# Side-chain edits at the interface of a nanobody and a DUF86 domain-containing protein

The target was a DUF86 domain-containing protein, with the sequence: MSDKNPIIFLEHIIESIECIDEYLGGVSLAEFKSDKKTHDAVIRQLEIIGEAVKNLPEELRVKYTDLPWKEMAGLRDILIHHYFGVDLELTYEVVINDLKPIKEKIAVILNQLRSQ

The starting binder was a nanobody, numbered sequentially along its chain: QVQLQESGGGLVQAGGSLRLSCAASGISLSKQIVAWYRQTPGKQRERIAIITRSGSIDYVDSVKGRFTISRDDAKNTMYLQMNSLIPEDTAVYYCNLVRVELLKIREFWGRGTQVTVSS

Structure prediction before any mutation:
Amino acid sequence: MSDKNPIIFLEHIIESIECIDEYLGGVSLAEFKSDKKTHDAVIRQLEIIGEAVKNLPEELRVKYTDLPWKEMAGLRDILIHHYFGVDLELTYEVVINDLKPIKEKIAVILNQLRSQ
Amino acid sequence: QVQLQESGGGLVQAGGSLRLSCAASGISLSKQIVAWYRQTPGKQRERIAIITRSGSIDYVDSVKGRFTISRDDAKNTMYLQMNSLIPEDTAVYYCNLVRVELLKIREFWGRGTQVTVSS
């Protein structure tokens, strides 16, 4: 068993999603594509999410099968390195539309772990 | 099974127009990410036009103002209207559909249609 505290890594995932929401508040797709600092900030947060997932105990990932742990761990690589160019547009689409359900599911796990 | 089939390619003189179609079966285009790509021999495939799930549209600079991507959900077909064609537009054109479901990304491609622009 790893000695890693899963609560800390789950908190990192939520914080990174919230950072991305803040970075992209009111930002259009066109603005996102033209702003290299925002690209890089979003990519960095996706890397943090992936690393946090990799630090979670396997038992937790096996217990909570309604989360896409594999996809979360590799999200940066899937979105940014996708050959033939669903890249910044796909990244924007995913981070704007698909991270909120993930954050909600992670928050449920945190509440359960904290209530022990 | 999901299929995307392009049509409407061919030979056209510079300055001319073509309209490409991409008919989908086995999946609805409605509320999906759809795009057109092109590829010239020896080069990487390039996305040239996209419609996002929210309906936002974007183009690469080389086709902006000349090409128009559109989608007809009732016919489950997307289109690329290509005007003011130049020889540099000669390529195989591919339609592309991306489905995103809880971070699971699934991508579908057509077989491509040749467009040749003569000088």

All structures and outcomes described here were computed, and none has been tested experimentally.

## CDR3 and the CDR2 contacts with Glu93

The first variant combined I105R and E107L in CDR3, and it reduced predicted binding relative to its parent, the best design so far. Arg105 lay against the target's Leu90, as isoleucine had, but Leu107 could not keep the glutamate's hydrogen bond to the target's His82. The binder's Thr52 also lost contact with the target's Glu93, although new packing appeared elsewhere. Either the charge beside a leucine or the missing polar contacts could have been responsible.

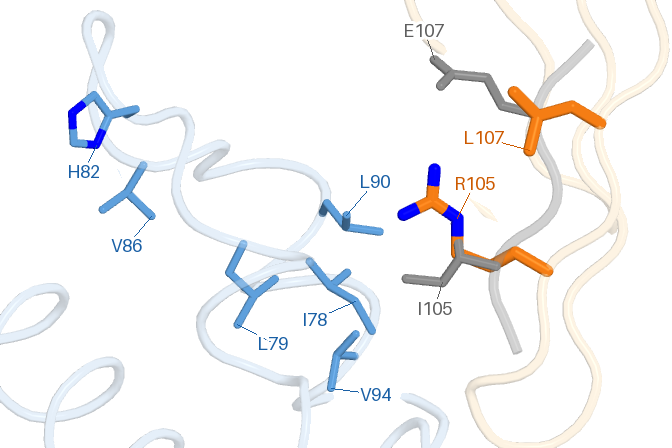
I105R and E107L near the target's Leu90 and His82, with old side chains in gray, new ones in orange and target residues in blue. Throughout, dashed lines are the polar contacts of just the one model drawn; some don't hold up in repeat predictions, and the text doesn't count them.

The effect of T52N, in CDR2, on predicted binding was negative. Threonine had both packed against the target's Glu93 and hydrogen-bonded to it, whereas asparagine retained only the packing. The likely cost was a bond given up with nothing gained in exchange.

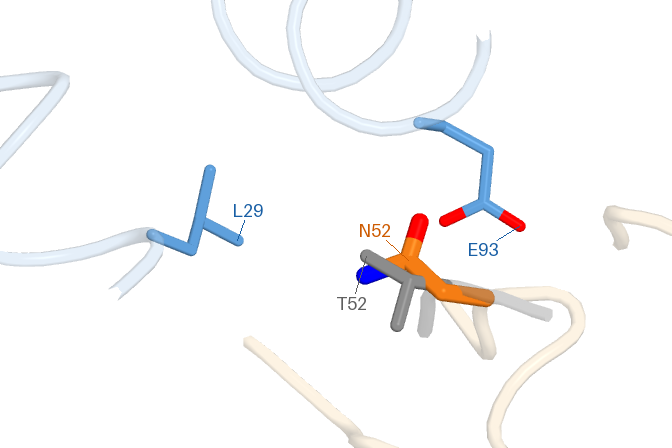
T52N with the target's Leu29 and Glu93.

The pair R53Y and L103R seemed to hurt predicted binding severely, and the variant could not be placed reliably on the target. In the parent, Arg53 of CDR2 formed salt bridges with the target's Glu93 and Asp98, while Leu103 of CDR3 nestled among the target's Pro68, Met72, Leu75, Asp98 and Ile102. One edit removed a complementary charge and the other brought a charge into mostly nonpolar surroundings, so either could have done the damage. The parent was retained.

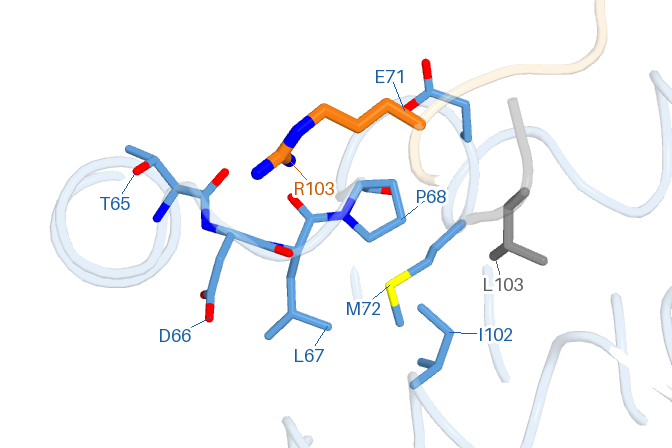
L103R near the target's Pro68, Met72 and Ile102, with the variant superimposed on the parent's pose.

## The tip of CDR3

Relative to the parent, the L102I variant weakened modelled binding. The binder's Leu102 had rested on the target's Pro68, Ile102 and Lys105, and isoleucine reached only the first two. Branching closer to the backbone may have fitted this site less well, and a new contact between the binder's Leu103 and the target's Glu71 did not compensate.

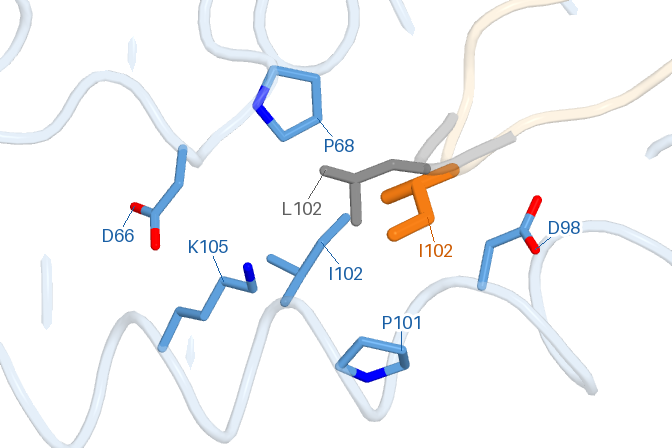
L102I with the target's Pro68, Ile102 and Lys105.

The computed effect of L103G together with K104H was strongly negative, leaving no dependable model of the complex. Glycine removed the leucine side chain from the target's nonpolar pocket, while histidine replaced a lysine that had lain against the target's Glu71. This variant alone could not separate the two edits.

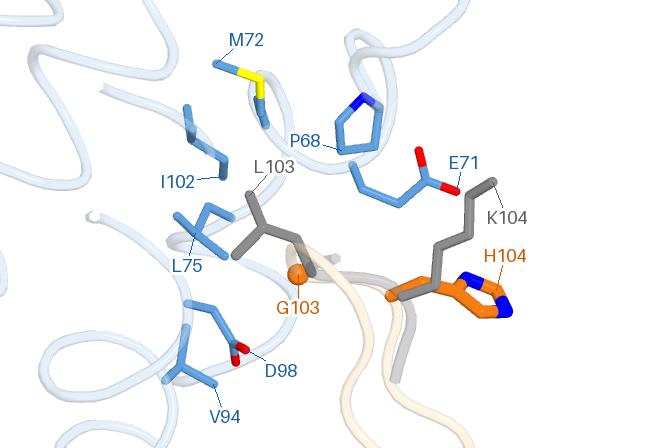
L103G and K104H near the target's Pro68, Glu71, Met72 and Leu75.

L103G by itself also appeared to hurt predicted binding badly, and the binder again had no well-defined position. Removing the leucine was therefore sufficient for a large loss, even with the binder's Lys104 intact. Leu103 probably anchored CDR3 by filling the space between the target's Pro68, Met72, Leu75 and Ile102, which glycine would leave empty while also loosening the loop.

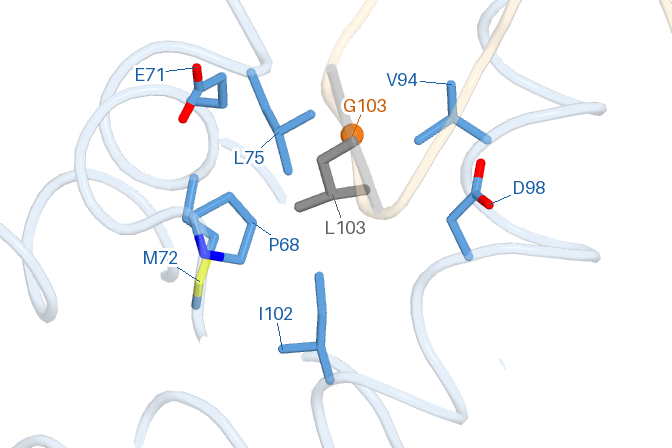
L103G with the target's Pro68, Met72, Leu75 and Ile102.

## The Glu89 patch and the Leu75 pocket

The D58S variant, edited in CDR2, improved predicted binding and became the new parent. Aspartate had formed a salt bridge with the target's Lys33, but it also sat close to the like charge of the target's Glu89. Serine hydrogen-bonded to both residues. A neutral hydroxyl, able to donate and accept hydrogen bonds, apparently suited this mixed-charge site well enough to outweigh the lost salt bridge.

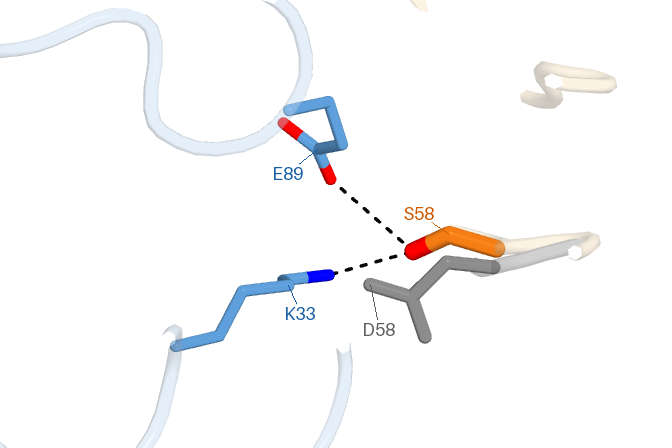
D58S with the target's Lys33 and Glu89.

On this new parent, L103H had a strongly negative effect on computed binding, and no trustworthy arrangement of the two proteins emerged. Leucine had still been packed against the target's Pro68, Met72, Leu75 and Ile102. Histidine offered bulk, but as a flat, polar ring. Taken with the glycine result, this suggested that the pocket needed a nonpolar side chain of suitable shape.

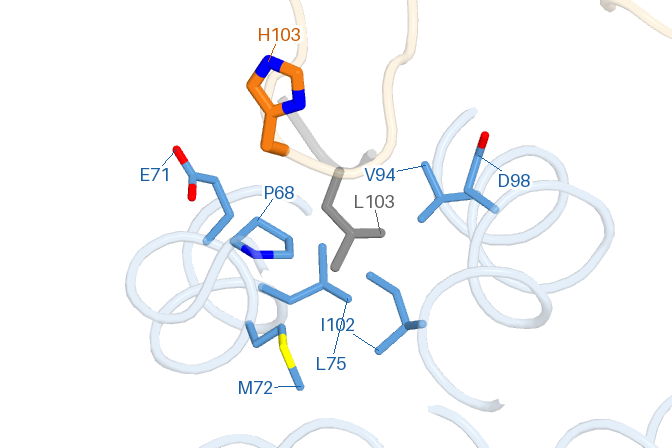
L103H near the target's Pro68, Met72, Leu75 and Ile102, with the variant overlaid on the parent's pose.

The I50E edit in CDR2 seemed to hurt binding in the model. Isoleucine had packed against the target's Glu89, which the new glutamate only grazed. The binder's Ser58 lost both of its hydrogen bonds, and its Arg53 lost a contact with the target's Asn97. Placing an acid beside Glu89 plausibly restored the kind of repulsion that D58S had relieved.

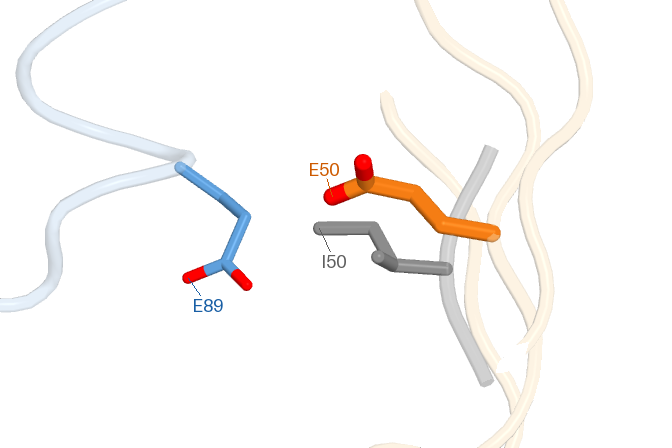
I50E with the target's Glu89.

## The surface around Glu93 and Asp98

Combining I33L in CDR1 with T52L in CDR2 did essentially nothing to predicted binding, and the parent stood. Leu33 packed on the target's Glu93 just as isoleucine had. Leu52 gave up the threonine's hydrogen bond but spread across the target's Leu29, Glu89, Tyr92 and Glu93, while the binder's Arg53 slipped off the target's Asn97. The wider packing may have repaid the lost bond, as asparagine at position 52 had been unable to do.

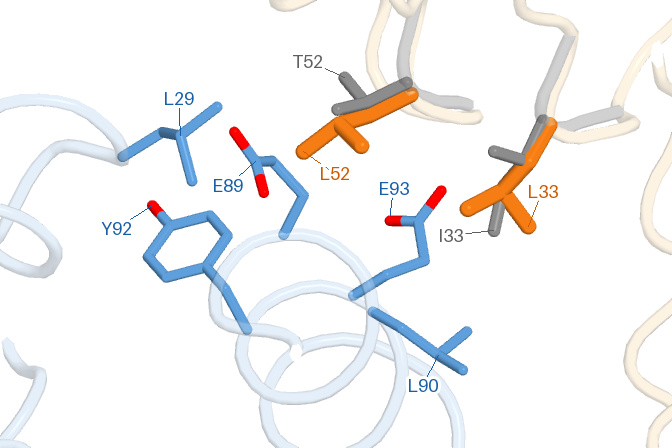
I33L and T52L with the target's Leu29, Glu89, Tyr92 and Glu93.

The effect of R53E with S54D, both in CDR2, on modelled binding was sharply negative. Glu53 kept a backbone hydrogen bond to the target's Glu93 and formed a hydrogen bond to its Asn97, but the salt bridges to Glu93 and Asp98 gave way to a like-charge approach to Glu93. Asp54 made no lasting contact where serine had brushed Glu93, and the binder's Thr52 lost its hydrogen bond. Two added acids facing an acidic surface were the probable cause, although their shares could not be distinguished.

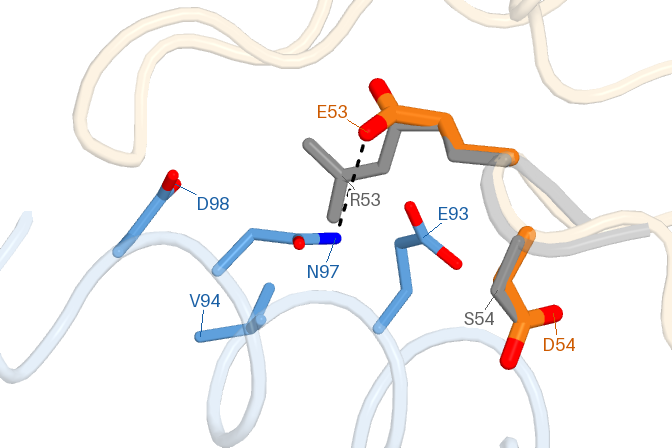
R53E and S54D with the target's Glu93, Asn97 and Asp98.

The V100N edit in CDR3 appeared to harm predicted binding. Valine had packed against the target's Asp98 in this parent, and asparagine hydrogen-bonded to it instead. The binder's Leu103 gained some packing, but its Thr52 lost contact with the target's Glu93 and its Arg53 lost a bond to that residue's backbone. The new hydrogen bond may thus have come at the price of shifting CDR2.

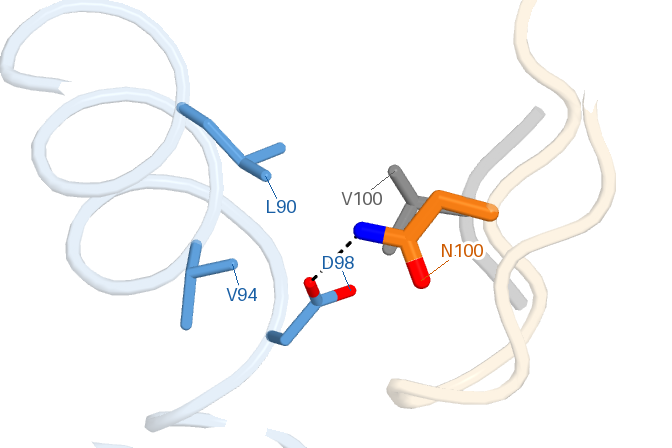
V100N with the target's Leu90, Val94 and Asp98.

The R53H variant greatly reduced computed binding relative to the parent. Of the arginine's contacts, histidine kept only the hydrogen bond from its own backbone to the target's Glu93. Both salt bridges disappeared, and new backbone bonds from CDR3 to the target's Asp98 did not make up for them. Because histidine is shorter and mostly uncharged, this single edit pointed to the reach and positive charge of Arg53 as central to the interface.

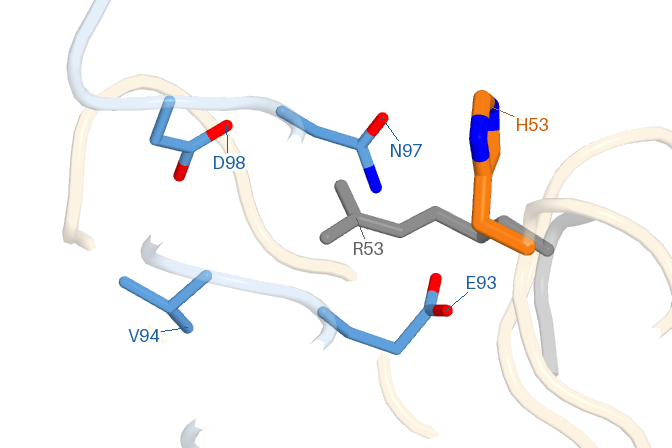
R53H with the target's Glu93, Asn97 and Asp98.

The joint effect of V100I and L102N, in CDR3, on predicted binding was positive, and this variant became the parent. Ile100 made light contact with the target's Leu90, Val94 and Asp98, where valine had packed on Asp98. Asn102 stayed against the target's Pro68, let go of its Ile102 and Lys105, and hydrogen-bonded to the backbone of its Asp66. That bond to a target loop may have offset the lost packing, a compensation absent from L102I. Neither edit was tried alone, however, so the gain belonged to the pair.

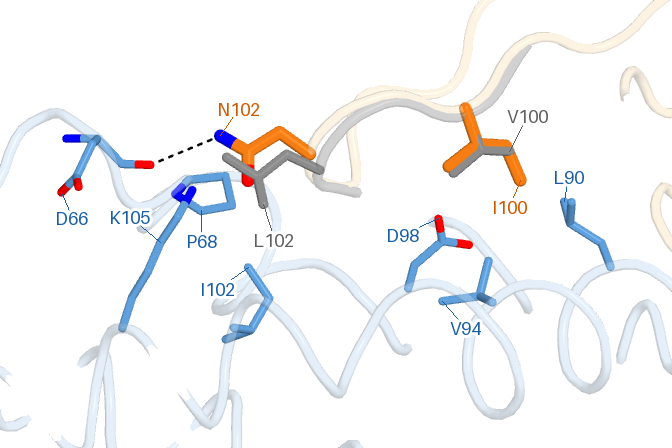
V100I and L102N with the target's Asp66, Pro68, Leu90, Val94 and Asp98.

## The flanks at Leu29 and Leu90

Together, I33R in CDR1 and S56L in CDR2 seemed to hurt modelled binding considerably. Arg33 kept its packing on the target's Glu93 and added a salt bridge to it, while Leu56 lay against the target's Leu29 as serine had. The only contact lost was the hydrogen bond from the binder's Thr52 to Glu93. These contacts did not explain so large a decline, but they showed that an extra salt bridge was no guarantee of improvement.

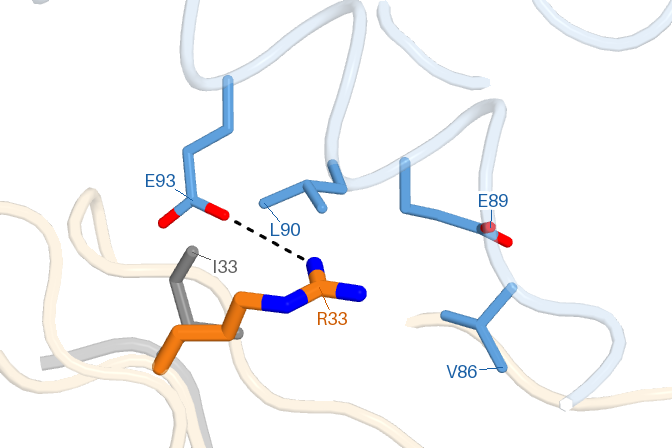
I33R with the target's Glu89, Leu90 and Glu93.

Applied to the current parent, I33L and T52L again left predicted binding essentially unchanged. Leu33 preserved the packing on the target's Glu93. Leu52 exchanged the hydrogen bond for packing across the target's Leu29, Tyr92 and Glu93, and the binder's Arg53 gained packing on Glu93. The trade appeared as even as it had before the CDR3 edits, and it was not carried forward.

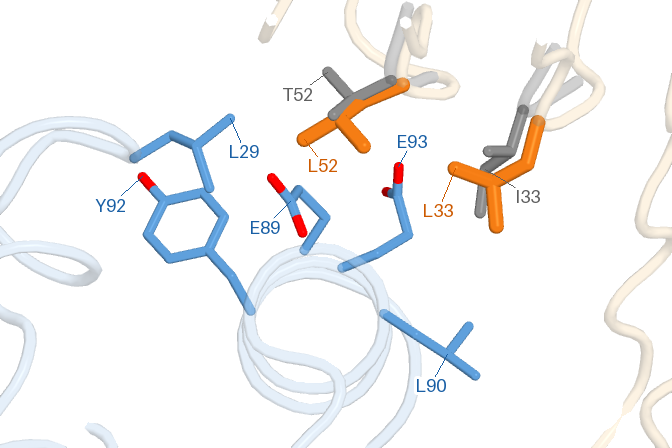
I33L and T52L with the target's Leu29, Tyr92 and Glu93.

The effect of I105F, in CDR3, on computed binding was neutral. Isoleucine had packed against the target's Ile78 and Leu90, and phenylalanine kept both contacts while extending to the target's Val94. This nonpolar patch seemed to have room for a ring without rewarding it, so isoleucine stayed.

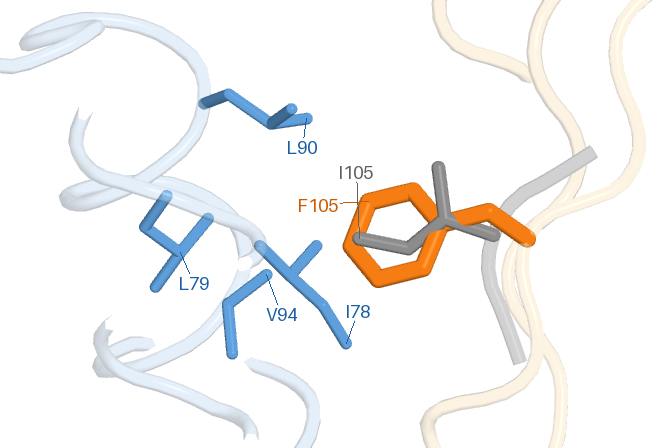
I105F with the target's Ile78, Leu90 and Val94.

T52L alone seemed to do next to nothing to predicted binding, and the parent was kept. Leucine lost the hydrogen bond to the target's Glu93 but packed on both that residue and the target's Leu29, while the binder's Arg53 again gained packing on Glu93. The result supported an even exchange at position 52 and implied that I33L had contributed little to the paired variants.

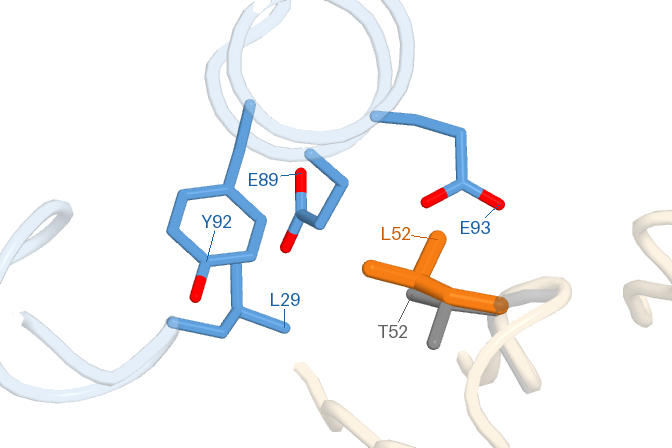
T52L with the target's Leu29 and Glu93.

## What the predictions favor at this interface

The best design overall carried D58S, V100I and L102N. It had a confidently modelled interface and was predicted to bind far better than the starting nanobody.

Its sequence was: QVQLQESGGGLVQAGGSLRLSCAASGISLSKQIVAWYRQTPGKQRERIAIITRSGSISYVDSVKGRFTISRDDAKNTMYLQMNSLIPEDTAVYYCNLVRIENLKIREFWGRGTQVTVSS

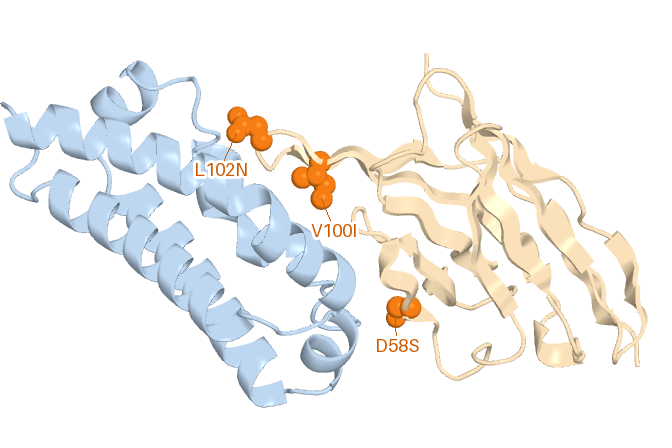
The whole final complex, with the target in pale blue, the binder in pale orange and the side chains that differ from the start as orange spheres.

The predictions favored a binder built on two anchors. One was Leu103, filling the nonpolar pocket formed by the target's Pro68, Met72, Leu75 and Ile102. The other was Arg53, whose long, positively charged side chain bridged the target's Glu93 and Asp98. Every variant that replaced either anchor fared far worse.

Around the anchors, the models preferred a small, neutral hydrogen-bonding residue at binder position 58, between the target's Lys33 and Glu89, and a nonpolar residue at position 50. Position 52 accepted either a threonine that bonded to Glu93 or a leucine that reached the target's Leu29. Positions 33 and 105 tolerated the conservative nonpolar substitutions tried there. In CDR3, Ile100 and Asn102 were favored as a pair, with the asparagine bonding to the backbone of the target's Asp66. The framework's Arg47, which formed salt bridges with the target's Asp87 and Glu89, was never varied, so its importance remained untested.

The computed results argued against emptying the Leu103 pocket or making its occupant polar, against removing the charge of Arg53, and against placing acids near the target's Glu89 and Glu93. They also discouraged adding a hydrogen bond or salt bridge at the expense of the existing CDR2 contacts with Glu93.